Designing an antibody Fv against a phage protein

This site on the phage protein posed a mixed chemical problem. An exposed strand offered backbone groups in need of hydrogen-bond partners, beside aromatic side chains suited to nonpolar packing. Around them lay lysines, arginines and a few glutamates, which are costly to take out of water unless a binder offers polar partners in return.

Target sequence: MVKMRTFTFYDEGAEAEENKVKTVEALSFKKAVKSFQGGTKSKQVRVEWEAKKGGLYEKIQQLPYGRSKKIGR

Starting Fv: VH: EVQLVESGGGLVQPGGSLRLSCVASGLTFGLGDLSWVRQAPGKGLEWVSAIDDEDDDPYYSDSVKGRFTISRDSSMNTLYLQMDSLRVEDTAVYFCARDKEGQRFRFIINGLRLEYWGQGTLVTVSS VL: QSVVTQPPSVSAAPGQKVTISCSGGSFNFGFTLVSWYQQLPGTAPKLLIYDNNKRPSGIPDRFSGSKSGTSATLDITGLQTGDEADYYCGTLDGIDNTGVFGGGTKLTVL

Predicted starting complex, target first:
Amino acid sequence: MVKMRTFTFYDEGAEAEENKVKTVEALSFKKAVKSFQGGTKSKQVRVEWEAKKGGLYEKIQQLPYGRSKKIGR
Amino acid sequence: EVQLVESGGGLVQPGGSLRLSCVASGLTFGLGDLSWVRQAPGKGLEWVSAIDDEDDDPYYSDSVKGRFTISRDSSMNTLYLQMDSLRVEDTAVYFCARDKEGQRFRFIINGLRLEYWGQGTLVTVSS
Amino acid sequence: QSVVTQPPSVSAAPGQKVTISCSGGSFNFGFTLVSWYQQLPGTAPKLLIYDNNKRPSGIPDRFSGSKSGTSATLDITGLQTGDEADYYCGTLDGIDNTGVFGGGTKLTVL
Repeated sequence: MVKMRTFTFYDEGAEAEENKVKTVEALSFKKAVKSFQGGTKSKQVRVEWEAKKGGLYEKIQQLPYGRSKKIGR
Repeated sequence: EVQLVESGGGLVQPGGSLRLSCVASGLTFGLGDLSWVRQAPGKGLEWVSAIDDEDDDPYYSDSVKGRFTISRDSSMNTLYLQMDSLRVEDTAVYFCARDKEGQRFRFIINGLRLEYWGQGTLVTVSS
Repeated sequence: QSVVTQPPSVSAAPGQKVTISCSGGSFNFGFTLVSWYQQLPGTAPKLLIYDNNKRPSGIPDRFSGSKSGTSATLDITGLQTGDEADYYCGTLDGIDNTGVFGGGTKLTVL
């Protein structure tokens, strides 16, 4: 059944060493980024996860996700 | 050999709707990441929408967000673009395209790699 | 908002070399991979270069790509009359993961 996947975030901008690598369990990449981004002030992060068809996916994601389209608050 | 064939284009009045289809054949490794790209007559390419292979997450350009809906039916190897609230500036040839397959050991997803393209279907939005 | 700029046209004689540039904002363009597409008149686009400098199978090595800083370049050497086409660069917006193309460059072989 499953469906939660592990996304590993490498946050080189984090101040404390223990915060430079964090994992998030999520159903999709978008959900993982949204879950992670509230805990950092960094403007970008590298994310790795195992692709469903096998192999390692890697992405450099600018944060916050969708900031150029934010509306309100 | 991968082939993509679009259909569903035609003439429609502003405010109308059309549904485009793209049927894929020759796929060895599933549908992959699929995209719609349009080209107005005499103009350049404009990326419109994509749907990812892993989670079926849709992505849209700002010009169509809220009016167009991308979806797919993997059992029929078919990609769809539902276009609602059409405007004259949506007039274009609409291409279906498929991203290049990722490598087995590591794949950097920060790129656009539209390897296969259909021949396009014309949508004309005119009063 | 991401803007990707190309010169509107370039030209050269057969046998010569042309360079087509593609530039965007430094933040987004610095971290995304660039692709190049050839569109012959009346046809669908064709992938020439992906991931800045890689050629798909069947593309001759007289087509080459590179990227430095906020700019990417397509070089075509040994220019042939059959290379007369429109050329587009493409990449992803690093914030929203949506696609974007340059405005296109018309290559004329004189």

All structures and effects on binding described here were predicted by computation, not measured. Numbering is sequential along each chain shown. Antibody residues are marked heavy-chain or light-chain, and unmarked residues belong to the target.

In the starting model, the first working design, CDR-H3 paired with the target strand at L56 and E58. The acidic CDR-H2 faced R5, K52 and K53, while CDR-L3 ran along Q61 and Q62.

1. The mutant with heavy-chain P58T and light-chain G94T and N97D ranked level with the working design and was not kept. The light-chain aspartate formed a salt bridge with K59 and traded a hydrogen bond to Q61 for one to Y65. The threonines preserved backbone bonds to K30 and Q61. Heavy-chain D55 lost its salt bridges to R5 and K52, so gains and losses may have cancelled.

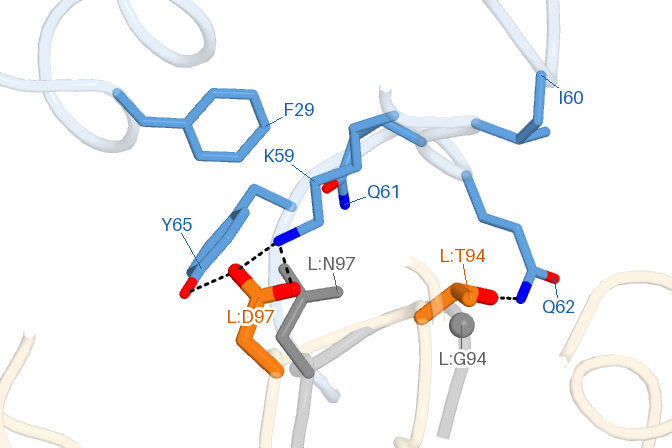
Light-chain N97D and G94T near target K59, Q61, Q62 and Y65, with old side chains gray, new ones orange and target residues blue. Only one of the repeated predictions is pictured each time, with dashes for its possible hydrogen bonds; a bond that most other predictions lack is treated as absent in the text.

2. Light-chain I95V, in CDR-L3, made little difference to the prediction and was dropped. The smaller side chain still lay against Q62 but met G66 instead of R67, and the backbone gained a hydrogen bond with G66.

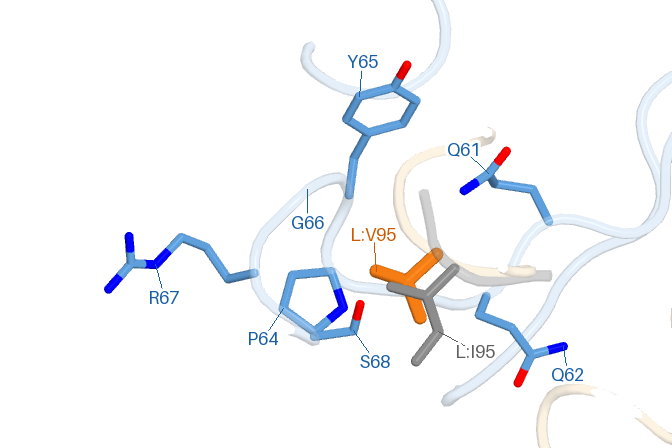
Light-chain I95V near target Q62, G66 and R67.

3. Heavy-chain N110T, in CDR-H3, ranked lower. Threonine rested on K59 and I60 as asparagine had, but the hydrogen bond to the I60 backbone was gone. Its shorter side chain probably could not reach as far as the amide.

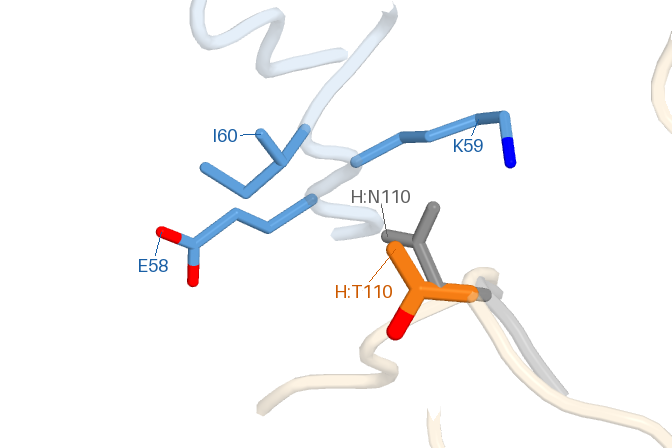
Heavy-chain N110T beside target K59 and I60.

4. With light-chain G94I, the mutant came out behind in the prediction. Isoleucine kept the backbone bonds to Q61 and Q62 and added packing against Q62, while heavy-chain I109 lost its backbone bond to K59. The bulk may have disturbed the neighbouring loop, though the local contacts showed no defect.

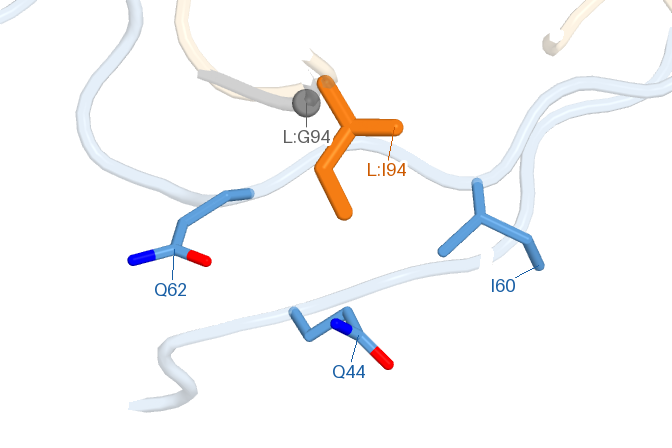
Light-chain G94I near target Q44, I60 and Q62.

5. Heavy-chain D53Q, D55Y and R106Y together ranked far lower. The aspartates had formed salt bridges with K53, R5 and K52, and the arginine with E48 and E58. All were lost, as was the bridge from heavy-chain E54 to R5. New tyrosine contacts, a hydrogen bond to W49 and packing against L56, apparently could not replace so much charge pairing.

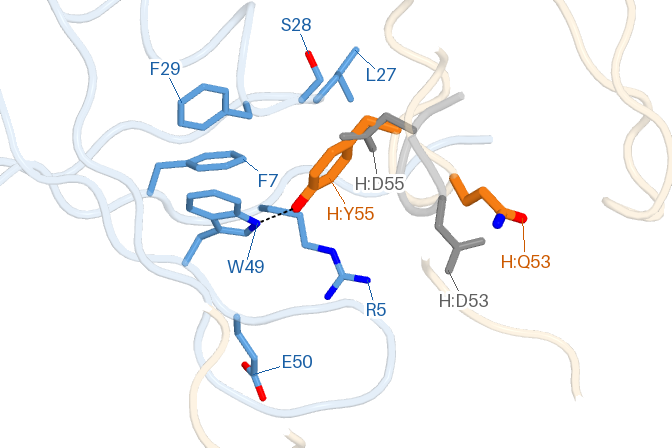
Heavy-chain D55Y and D53Q near target R5, S28 and W49.

6. Light-chain I95F came out ahead in the prediction and became the working design. Phenylalanine retained the contacts with Q62 and R67 and reached L63 and R73 as well. A backbone bond with G66 also appeared, but valine had made that bond without benefit, so the ring's broader packing was the likelier cause.

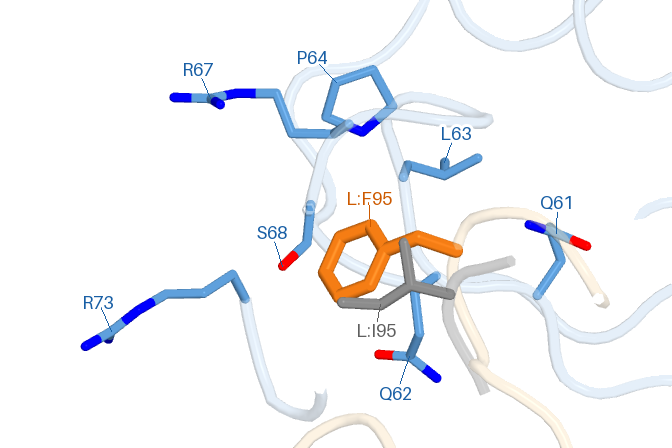
Light-chain I95F among target Q62, L63, R67 and R73.

7. Combining heavy-chain I108A and N110G with light-chain G94A left the ranking about unchanged, and the working design stayed. Glycine gave up the hydrogen bond to I60, but the Fv shifted and heavy-chain A108 paired with the I60 backbone, perhaps compensating. The light-chain alanine traded a backbone bond with Q62 for packing, and CDR-H3 lost bonds to L56 and E48.

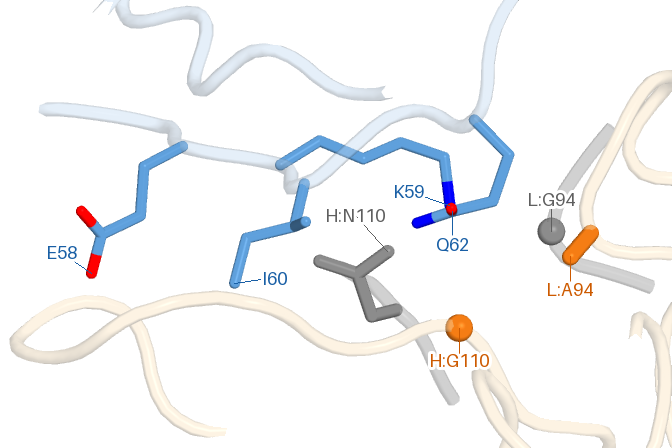
Light-chain G94A and heavy-chain N110G near target K59, I60 and Q62.

8. The heavy-chain E54Y mutant ranked lower. In CDR-H2, glutamate had formed a salt bridge with R5 and hydrogen bonds with W49 and K52. Tyrosine instead lay against F29, W49, A51 and Y57, and heavy-chain D55 lost its bridge to K52. This basic patch seemed to prefer a carboxylate to extra aromatic surface.

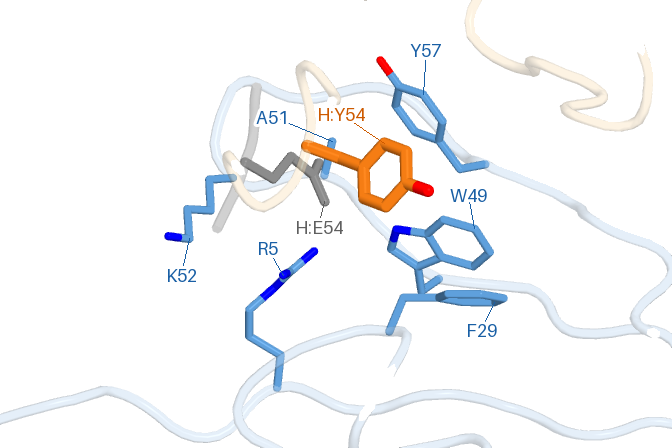
Heavy-chain E54Y near target R5, W49, K52 and Y57.

9. Heavy-chain R106V roughly tied with the working design and was set aside. Valine touched L56 and gave up the salt bridges to E48 and E58, but it also removed a positive charge close to R46. That relief and the new packing may have balanced the loss.

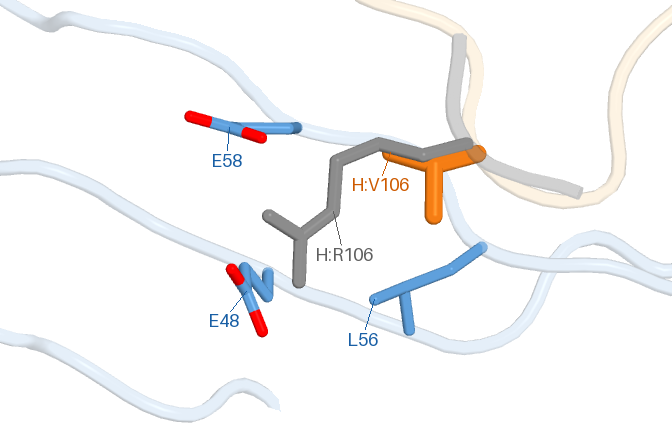
Heavy-chain R106V near target E48, L56 and E58.

10. Heavy-chain D57W and P58Q with light-chain N97W came out neither ahead nor behind and were not adopted. The Fv moved, placing the heavy-chain tryptophan against F7, F29 and W49, and the light-chain one against K59 and I60. CDR-H2 lost its contacts with K30, which possibly offset the added packing.

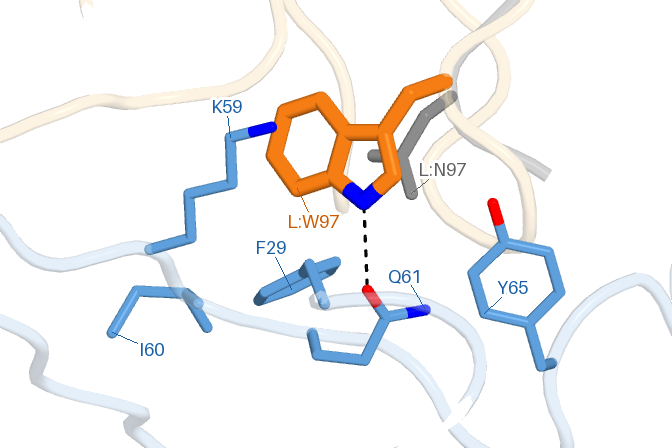
Light-chain N97W near target K59, I60 and Q61.

11. After heavy-chain G102R, the ranking held steady, and the change was not kept. Arginine reached Y57 from a CDR-H3 position that had made no lasting contact, but it found no charged partner.

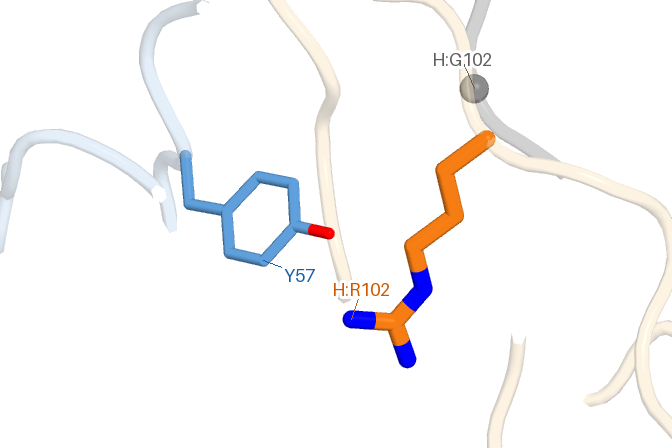
Heavy-chain G102R beside target Y57.

12. Heavy-chain E101L and N110P with light-chain N28G came out behind in the prediction. Proline, which cannot donate a hydrogen bond, only grazed K59 and I60, while the other two positions had hardly met the target to begin with. The Fv shifted, and CDR-H3 lost its backbone pairing with L56 while gaining one with I60. Mutant 7 had tolerated a similar exchange, so the contacts did not fully explain the drop.

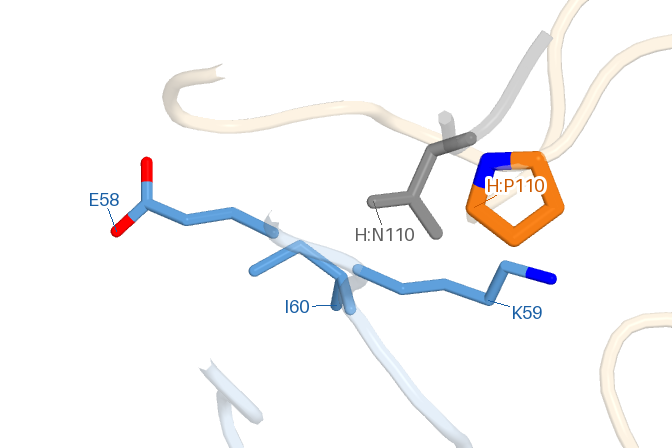
Heavy-chain N110P beside target E58, K59 and I60.

13. The mutant carrying heavy-chain F107Y and I109L and light-chain F31Y ranked higher and became the working design. The heavy-chain residues preserved the strand pairing and the packing on W49, Y57 and K59. In CDR-L1, the new tyrosine added a hydrogen bond to Q44. That bond or a subtly better fit may have helped, but none of these changes was tested alone.

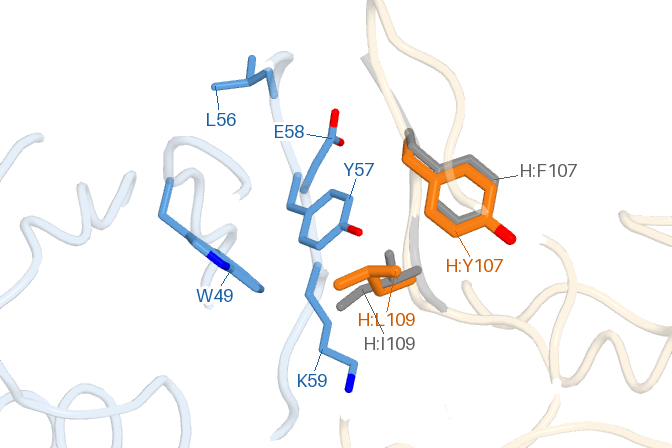
Heavy-chain I109L and F107Y near target W49, Y57 and K59.

14. Heavy-chain F105M and N110K with light-chain F95V fell far behind in the prediction. CDR-H3 lost its backbone pairing with L56, and lysine bonded to E58 where asparagine had bonded to I60, suggesting that the loop had slipped along the strand. Valine also gave up the contacts phenylalanine had made with L63, G66 and R67.

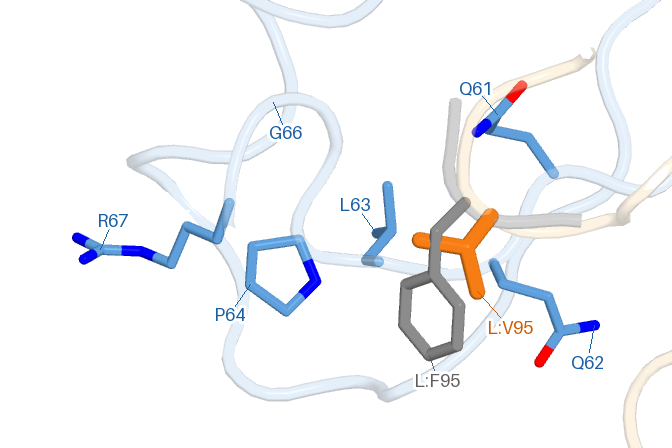
Light-chain F95V near target Q62, L63, G66 and R67.

15. With heavy-chain Y107L, L109F and N110Y, the design ranked far lower. Phenylalanine merely brushed E58, whereas the leucine it replaced had paired with that residue's backbone and nestled against W49, Y57 and K59. Hydrogen bonds to L56 and I60 also disappeared. The adjacent new rings may have been too bulky for the loop to lie along the strand.

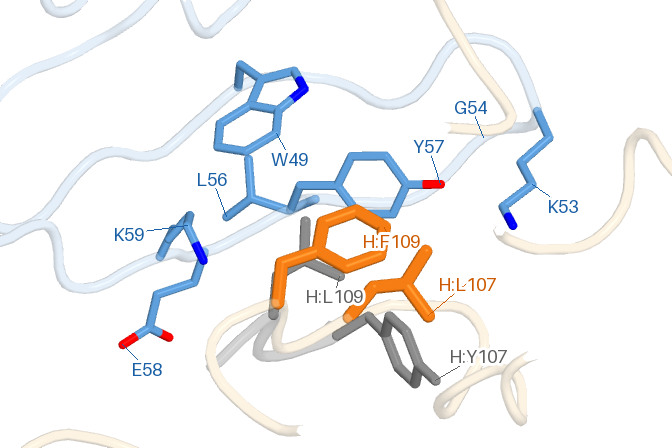
Heavy-chain L109F and Y107L near target W49, L56, Y57 and E58.

16. Heavy-chain P58T and R104V with light-chain L92E ranked higher and were carried forward. Glutamate formed a salt bridge with K59, where leucine had made no stable contact, and valine removed a barely engaged positive charge. Threonine kept the backbone bond to K30, while CDR-H2 gained hydrogen bonds to F29, K30 and Y57 but lost one to W49, along with the heavy-chain D55 salt bridges. A better charge match to this basic site was a plausible cause, though no change was isolated.

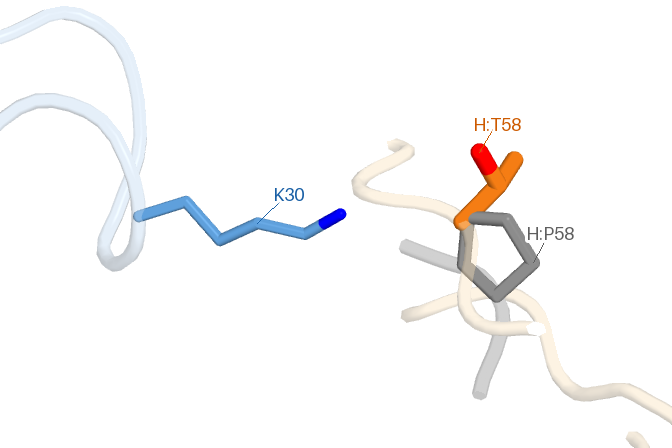
Heavy-chain P58T beside target K30.

Mutant 16 was the best design overall. It ranked far higher than the start, and its interface was predicted with confidence. It carried heavy-chain P58T, R104V, F107Y and I109L, and light-chain F31Y, L92E and I95F.

Final Fv: VH: EVQLVESGGGLVQPGGSLRLSCVASGLTFGLGDLSWVRQAPGKGLEWVSAIDDEDDDTYYSDSVKGRFTISRDSSMNTLYLQMDSLRVEDTAVYFCARDKEGQVFRYILNGLRLEYWGQGTLVTVSS VL: QSVVTQPPSVSAAPGQKVTISCSGGSFNFGYTLVSWYQQLPGTAPKLLIYDNNKRPSGIPDRFSGSKSGTSATLDITGLQTGDEADYYCGTEDGFDNTGVFGGGTKLTVL

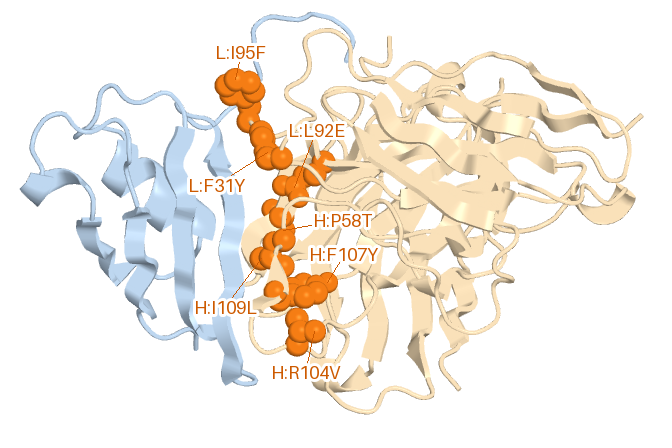
The final complex, with the target pale blue, the Fv pale orange and side chains that differ from the start as orange spheres.

The predictions favored a binder whose CDR-H3 lay backbone to backbone with target L56 and E58, through heavy-chain positions 105, 107 and 109. In the higher-ranking designs, heavy-chain 107 was aromatic against Y57, and heavy-chain 109 was aliphatic against W49 and Y57. Heavy-chain 110 was an asparagine reaching the I60 backbone. An aromatic ring was favored at light-chain 95, where it spread over Q62 and the following loop.

Around this core, the predictions favored glutamate at heavy-chain 54, facing R5. Glutamate at light-chain 92, facing K59, and tyrosine at light-chain 31, near Q44 and Q62, were supported only in combination with other changes. Not every salt bridge was needed, since heavy-chain 106 tolerated valine. The changes to avoid, by these predictions, were isoleucine at light-chain 94, threonine at heavy-chain 110, combinations that put bulky residues at heavy-chain 109 or 110, and replacing several paired charges with neutral side chains at once.